# Mutational analysis of a minibinder against a Sphingomonas DUF600 protein

The starting design is a 66-residue minibinder that lays a long N-terminal loop and two helices against a DUF600 family protein from Sphingomonas.

Target: MVTDGSAPDAALHALCQAIVGDIVYATRDWELIVLVFELEGRTRDFGYVFETGDRWEAETPENWDVLSLAKAFRASTAQPGAPGWKKCLLRIERASGAVQVDFDHSGEKWQPDYADPAAFARRLRDWPR

Starting design: DPAEYFSPEGVPFARQEDWDDPEIEAEYLRVRAEKAAERERRIARGEASPERVAEAREELRRSRRR

A model of the two together, with the target as the first chain:
């Protein structure tokens, strides 16, 4: 840690804490949480929870605070004069505590695949860092 | 278009805006209720820590009051 927890780091931590404490995930023995936040235009998220034994479900948090914290995180990453990112992929690993964040400025990443939803879920599970 | 509101698995996207279409809103509420019922069954089967469940419920209650 280089400074007193930069604003983006603090906002990301708050967002992740709200996610793991949400009733959806707190009631599961999850190994990996994956969420995609779409925050330009309409605001929405979708995601998946992965458990042992290749079990997974499509889930999104119940707590509205998660979307608000995601917006705060987006605001914390804002640069003057630049458009913000449109989508964010967030992956949280339970055992390691690792958090991965990837940004999409074009709006073209992480489009759900209605023809093969399971393959799409696995691609997000295995999303390269 | 249902793809604006639901994942391929039929799980509604989270959103903060009011619904424009009462049929879409009804389906959203139905799916959320079914997910909540399944969650209650997992809790009743002892698949979750009672302390973590209580904390999560309190946080949800607080968020609904802003």
């Amino acid at each position: 840690m280089v400074t007193d927890g930069s604003a983006p780091d603090a906002a990301l931590h708050a967002l992740c804490q709200a996610i793991v404490g949400d009733i959806v995930y707190a009631t599961r023995d999850w190994e990996l949480i994956v969420l995609v936040f779409e925050l330009e235009g309409r605001t929405r998220d979708f995601g998946y929870v992965f458990e042992t034994g290749d079990r997974w479900e499509a889930e999104t948090p119940e707590n509205w605070d998660v979307l608000s914290l995601a917006k705060a995180f987006r605001a914390s990453t804002a640069q003057p004069g630049a458009p913000g990112w449109k989508k964010c992929l967030l992956r949280i690993e339970r055992a390691s505590g690792a958090v991965q964040v990837d940004f999409d400025h074009s709006g073209e990443k992480w489009q759900p695949d209605y023809a093969d939803p399971a393959a799409f879920a696995r691609r997000l599970r295995d999303w390269p860092r | 278009d249902p793809a604006e509101y639901f994942s391929p698995e039929g799980v509604p996207f989270a959103r903060q805006e009011d619904w424009d279409d009462p049929e879409i809103e009804a389906e959203y509420l139905r799916v959320r209720a079914e997910k909540a019922a399944e969650r209650e069954r997992r809790i009743a089967r002892g698949e979750a820590s009672p302390e973590r469940v209580a904390e999560a419920r309190e946080e949800l209650r607080r968020s609904r009051r802003r």

The loop crosses the target's strands and reaches target Y114. The first helix directs binder R32, K35 and R39 toward the target's acidic E59 and E62, and the second rests on target I23, E62 and N63.

All structures and binding effects here are computed predictions, not experimental findings. Each mutant is made from and compared with the incumbent, the best design so far.

## 1. R39H and A48Y

R39H with A48Y is predicted to strongly disfavor binding. Binder R39 originally pairs with target E62 and, like A48, touches target T27. Shorter, mostly neutral histidine is unlikely to keep that salt bridge, but the mutant cannot be placed reliably, so its contacts are unknown.

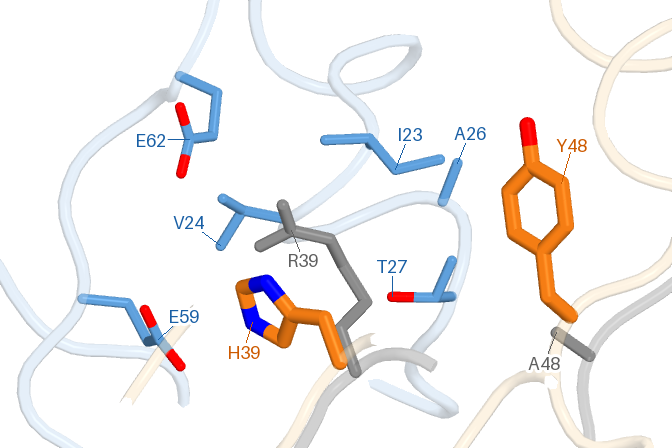
R39H and A48Y overlaid on the incumbent's pose near target I23, T27 and E62, with old side chains gray, new ones orange and target residues blue. Dashes in these pictures mark polar contacts in a single prediction; a bond that most other predictions lack is treated as absent in the text.

## 2. R32H and R42E

The model says R32H with R42E greatly weakens the interface. In the incumbent, binder R32 pairs with target E62, and binder R42 hydrogen-bonds to target T27. Glutamate might seem to suit nearby target R28, but no dependable binding mode emerges.

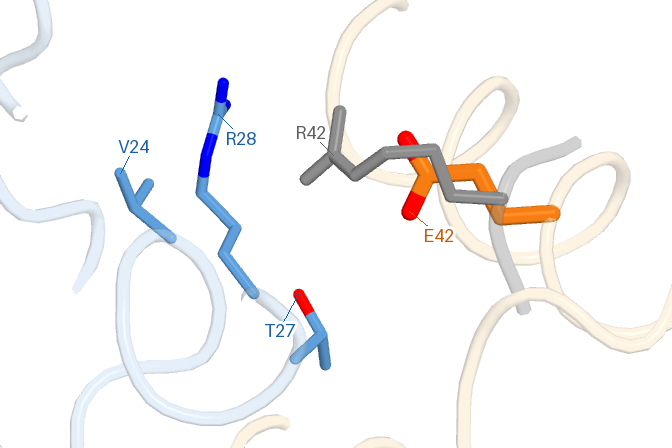
Binder R42E beside target V24, T27 and R28.

## 3. S7G and R39Y

Following S7G and R39Y, predicted binding is reduced. Binder position 7 makes little contact either way. Tyrosine stays against target I23 and T27 but trades the salt bridge with target E62 for a hydrogen bond to target E59, suggesting that charge matters here.

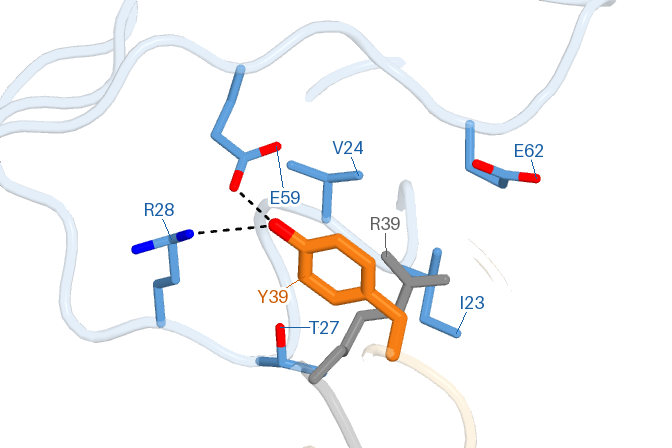
R39Y among target I23, T27, E59 and E62.

## 4. E9N and A48F

E9N with A48F is expected to disfavor binding sharply. Binder position 9 loses target Y48, while position 48 stays on target T27. Binder R42 also loses its hydrogen bond to that threonine, possibly through crowding by the phenylalanine.

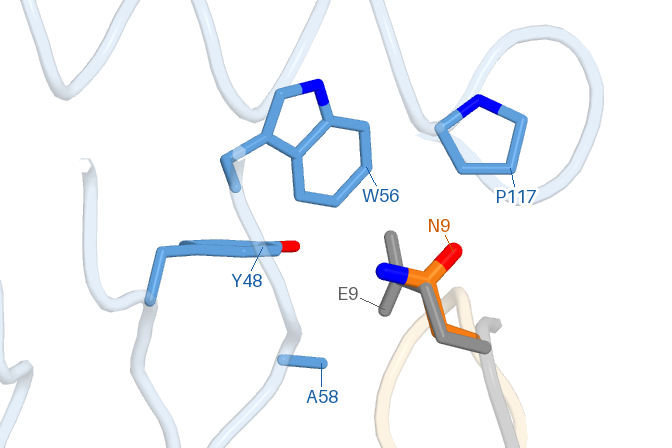
E9N near target Y48, W56 and A58.

## 5. P12F and E59R

The model says P12F with E59R strengthens the interface, and this mutant becomes the incumbent. Where proline only grazes target T60, phenylalanine settles against target F46, P112 and Y114. The backbone of binder R59 hydrogen-bonds to target N63. Covering the aromatic patch plausibly helps, although neither mutation is tested alone.

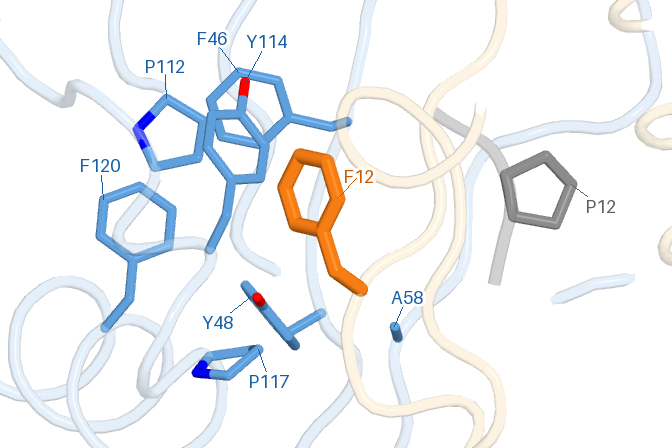
P12F near target F46, P112 and Y114, with the old binder overlaid on the new pose.

## 6. Q16D and E17M

Following Q16D and E17M, predicted binding is enhanced, and both are carried forward. Methionine gives up a salt bridge with target K71, keeps the backbone pairing with target T43 and reaches hydrophobic target W64 and L67. Aspartate places a negative charge beside target R44. Either match could contribute.

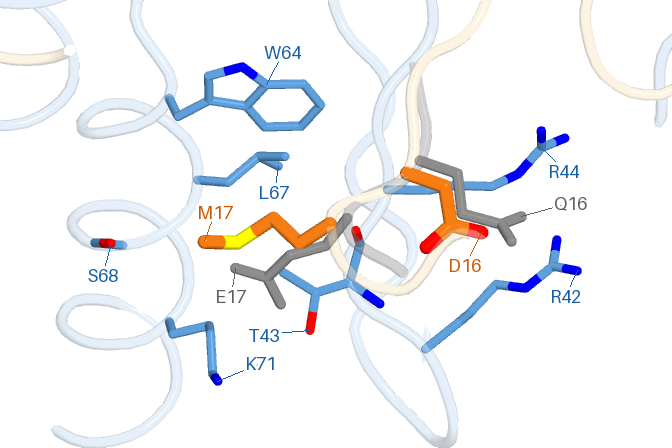
Q16D and E17M near target R42, T43, R44, W64 and L67.

## 7. M17A and R32L

M17A with R32L is predicted to disfavor binding. Alanine no longer reaches target L67. Leucine still touches target E62 but cannot reproduce arginine's salt bridge with target E59 or its hydrogen bonds to target T60 and P61.

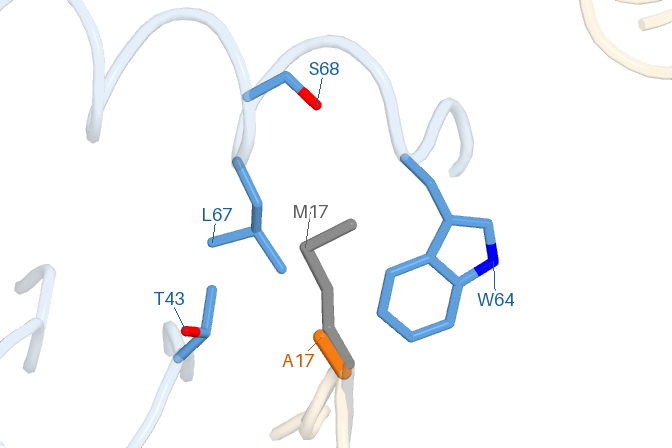
M17A beside target T43, W64 and L67.

## 8. R15K, Y28E and R39Q

In the model, R15K, Y28E and R39Q together weaken the interface severely. Lysine keeps the salt bridge with target D45 but loses hydrogen bonds to the backbone of target E62 and N63. Binder position 28 leaves target W64, and position 39 forfeits its salt bridge with target E62. The cost may be shared.

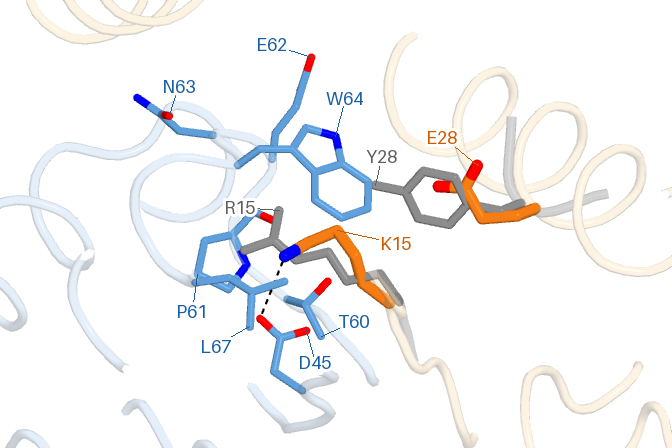
R15K and Y28E near target D45, P61 and W64.

## 9. W19R and R32K

Following W19R and R32K, computed binding is reduced. Binder position 19 nearly loses target W64. Lysine pairs with target E62 instead of bonding to target E59, T60 and P61, suggesting that charge alone does not replace arginine's branched hydrogen-bonding group.

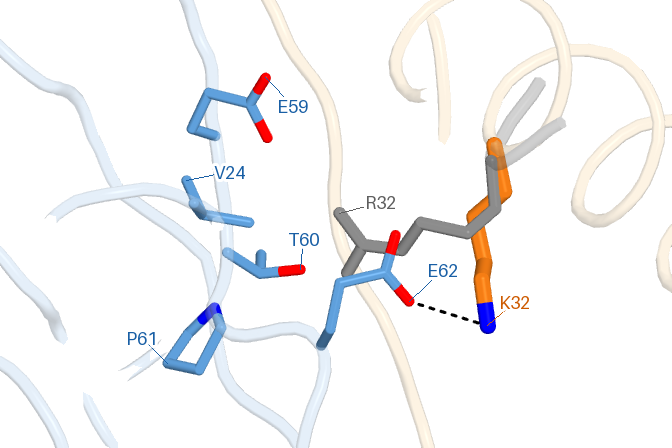
R32K beside target E59, T60, P61 and E62.

## 10. R32K and R57Y

R32K with R57Y is predicted to strongly disfavor binding. Lysine again pairs with target E62, and this time binder R39 loses its own salt bridge there. Tyrosine's closer contact with target I23 apparently does not compensate.

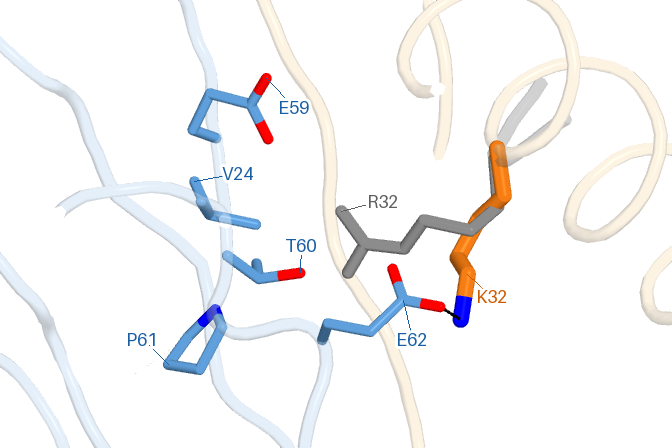
R32K with target V24 and E59 through E62.

## 11. E4N and R15D

The model says E4N with R15D weakens the interface. Asparagine loses glutamate's bonds to target R42 and R44. Aspartate abandons target D45 and the loop at target P61 to N63, pairing with target R42 as the binder shifts. Repulsion from target D45 is a plausible cause.

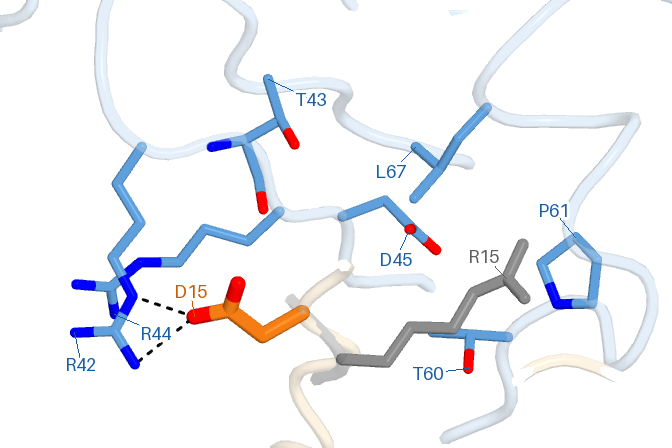
R15D near target R42, R44 and D45.

## 12. P2L, V11L and S49D

Following P2L, V11L and S49D, predicted binding is enhanced, giving a new incumbent. Binder L11 keeps valine's backbone hydrogen bond to target Y48 and its contacts with target W56 and P117. Binder positions 2 and 49 make no lasting contact, so the contacts do not clearly explain the gain.

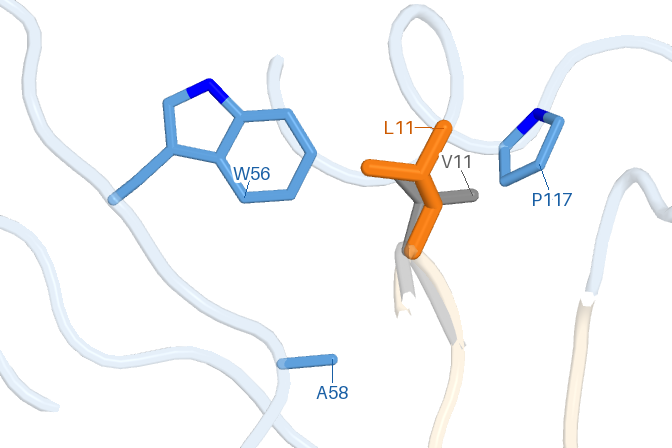
V11L beside target W56, A58 and P117.

## 13. D16W and R32K

D16W with R32K is expected to disfavor binding. Tryptophan lies along target R42 and R44 but lacks aspartate's salt bridge to the former. Lysine merely brushes target E62, leaving arginine's polar bonds unreplaced.

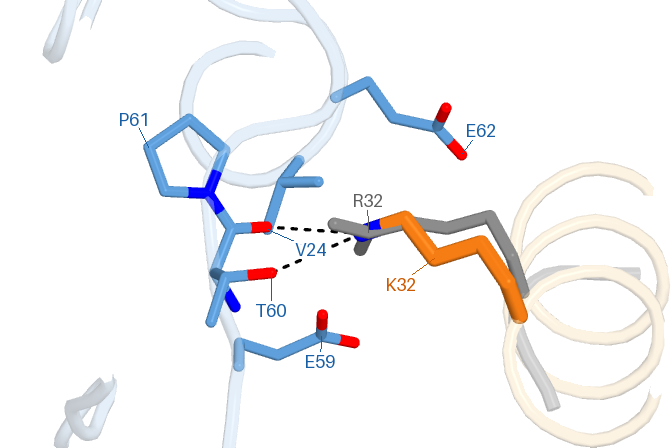
R32K near target E59, T60 and E62.

## 14. R32Y and I43V

The model says R32Y with I43V weakens the interface. Tyrosine hydrogen-bonds to target E62 but loses target E59, T60 and P61. Binder position 43 only skims target T27 either way, making arginine's loss the likelier cause.

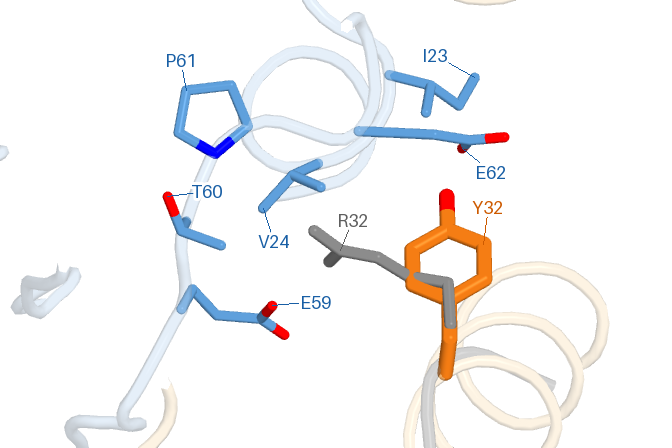
R32Y beside target E59, T60, P61 and E62.

## 15. D16Q and A56K

Following D16Q and A56K, predicted binding is reduced. Neutral glutamine stays against target R42 and R44 without a salt bridge. Lysine loses alanine's contact with target I23, a nonpolar spot that may not suit a long, charged side chain.

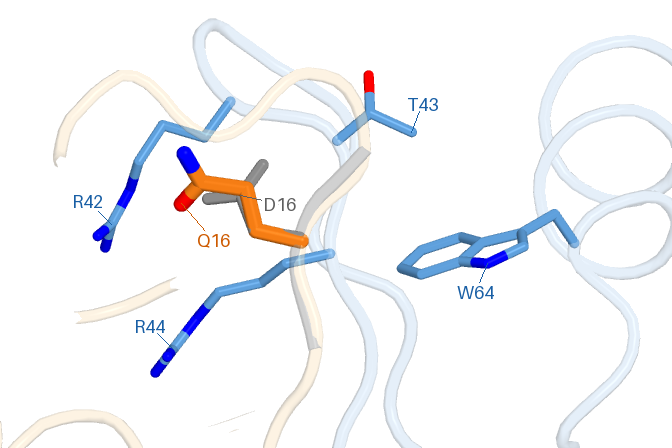
D16Q near target R42, T43 and R44.

## 16. F13Y and R15K

F13Y with R15K is predicted to disfavor binding. Tyrosine loses contact with target T60. Lysine again holds target D45 and P61 but misses the backbone of target E62 and N63, consistent with a need for arginine's wider reach.

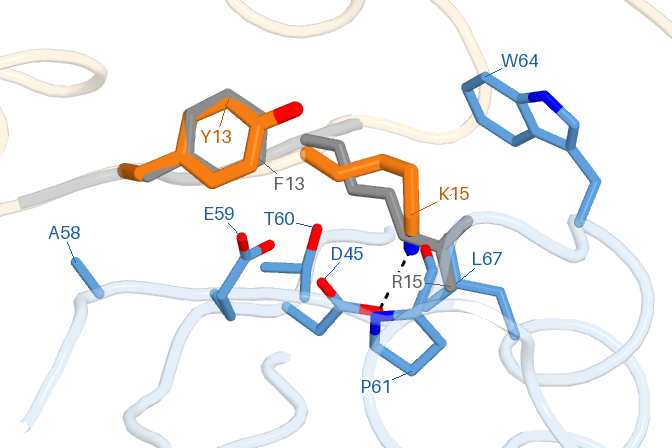
F13Y and R15K near target D45, A58, T60 and P61.

## 17. K35N and E47L

In the model, K35N with E47L greatly weakens the interface. Short, neutral asparagine loses the salt bridge with target E59 and the hydrogen bond to the backbone of target A58. Binder position 47 has little contact to lose, which points tentatively to K35N.

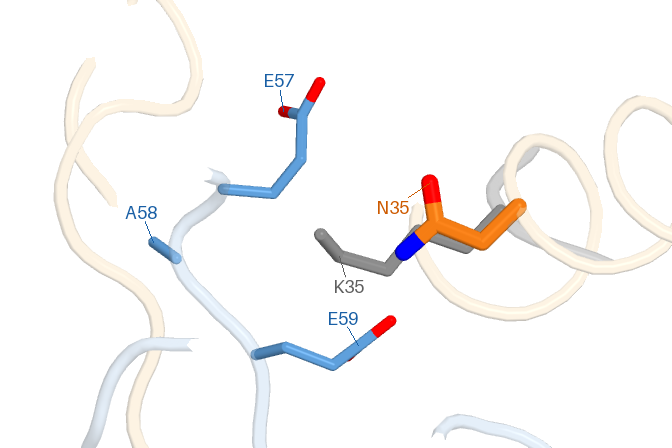
K35N beside target E57, A58 and E59.

## 18. E4M, L11N and A14Q

Following E4M, L11N and A14Q, predicted binding is essentially unaltered, and the incumbent stays. Asparagine preserves leucine's contacts with target Y48, W56 and P117. Binder position 4 loses its backbone hydrogen bond to target R44, while binder Q14 and Y5 gain contact with that arginine, perhaps offsetting the loss.

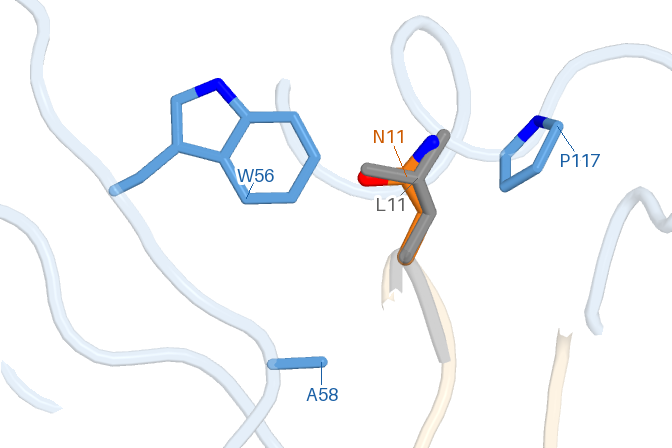
L11N near target W56, A58 and P117.

## 19. L11P and F12G

L11P with F12G is predicted to disfavor binding. Glycine largely vacates target F46, P112 and Y114. Proline moves onto that patch but loses the backbone hydrogen bond to target Y48, and the rearranged loop appears to be an incomplete substitute.

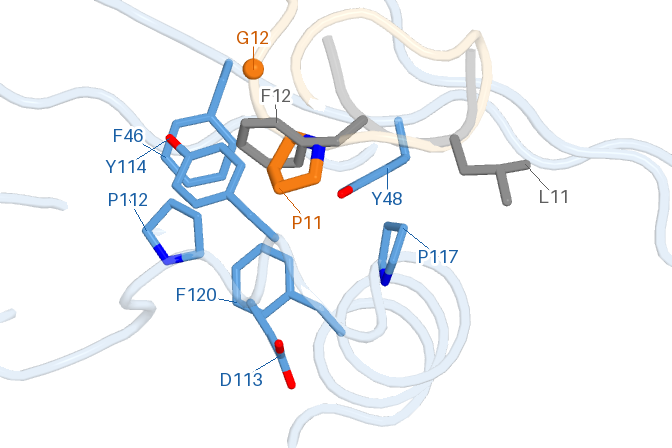
L11P and F12G near target F46, Y48, P112 and Y114, with the old binder overlaid on the new pose.

## The best design and the target's preferences

Mutant 12 is the best design overall, with far better predicted binding than the start. It carries P2L, V11L, P12F, Q16D, E17M, S49D and E59R.

Final design: DLAEYFSPEGLFFARDMDWDDPEIEAEYLRVRAEKAAERERRIARGEADPERVAEARERLRRSRRR

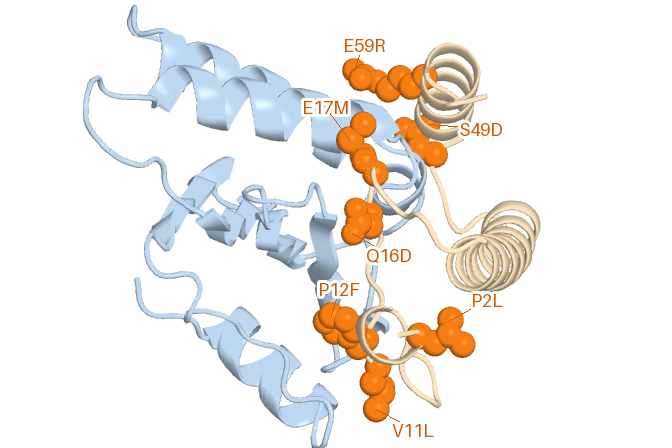
The final complex, with the target pale blue, the binder pale orange and side chains that differ from the start as orange spheres.

Because every mutant combines mutations, preferences at single positions are inferences. In the binder's loop, the predictions favor an aromatic residue at 12 against target F46, P112 and Y114, and arginine at 15 between target D45 and the backbone of target P61 to N63. They also favor an acid at 16 beside target R42 and R44, and a long nonpolar side chain at 17 against target W64 and L67. Binder position 11 appears to accept leucine or asparagine, both of which keep the backbone bond to target Y48.

On the first helix, the predictions favor binder R32, K35 and R39 facing the target's acidic E59 and E62. They argue against neutralizing these residues, substituting lysine for arginine at binder 15 or 32, reversing the charge at 15, or placing a bulky aromatic residue at 48.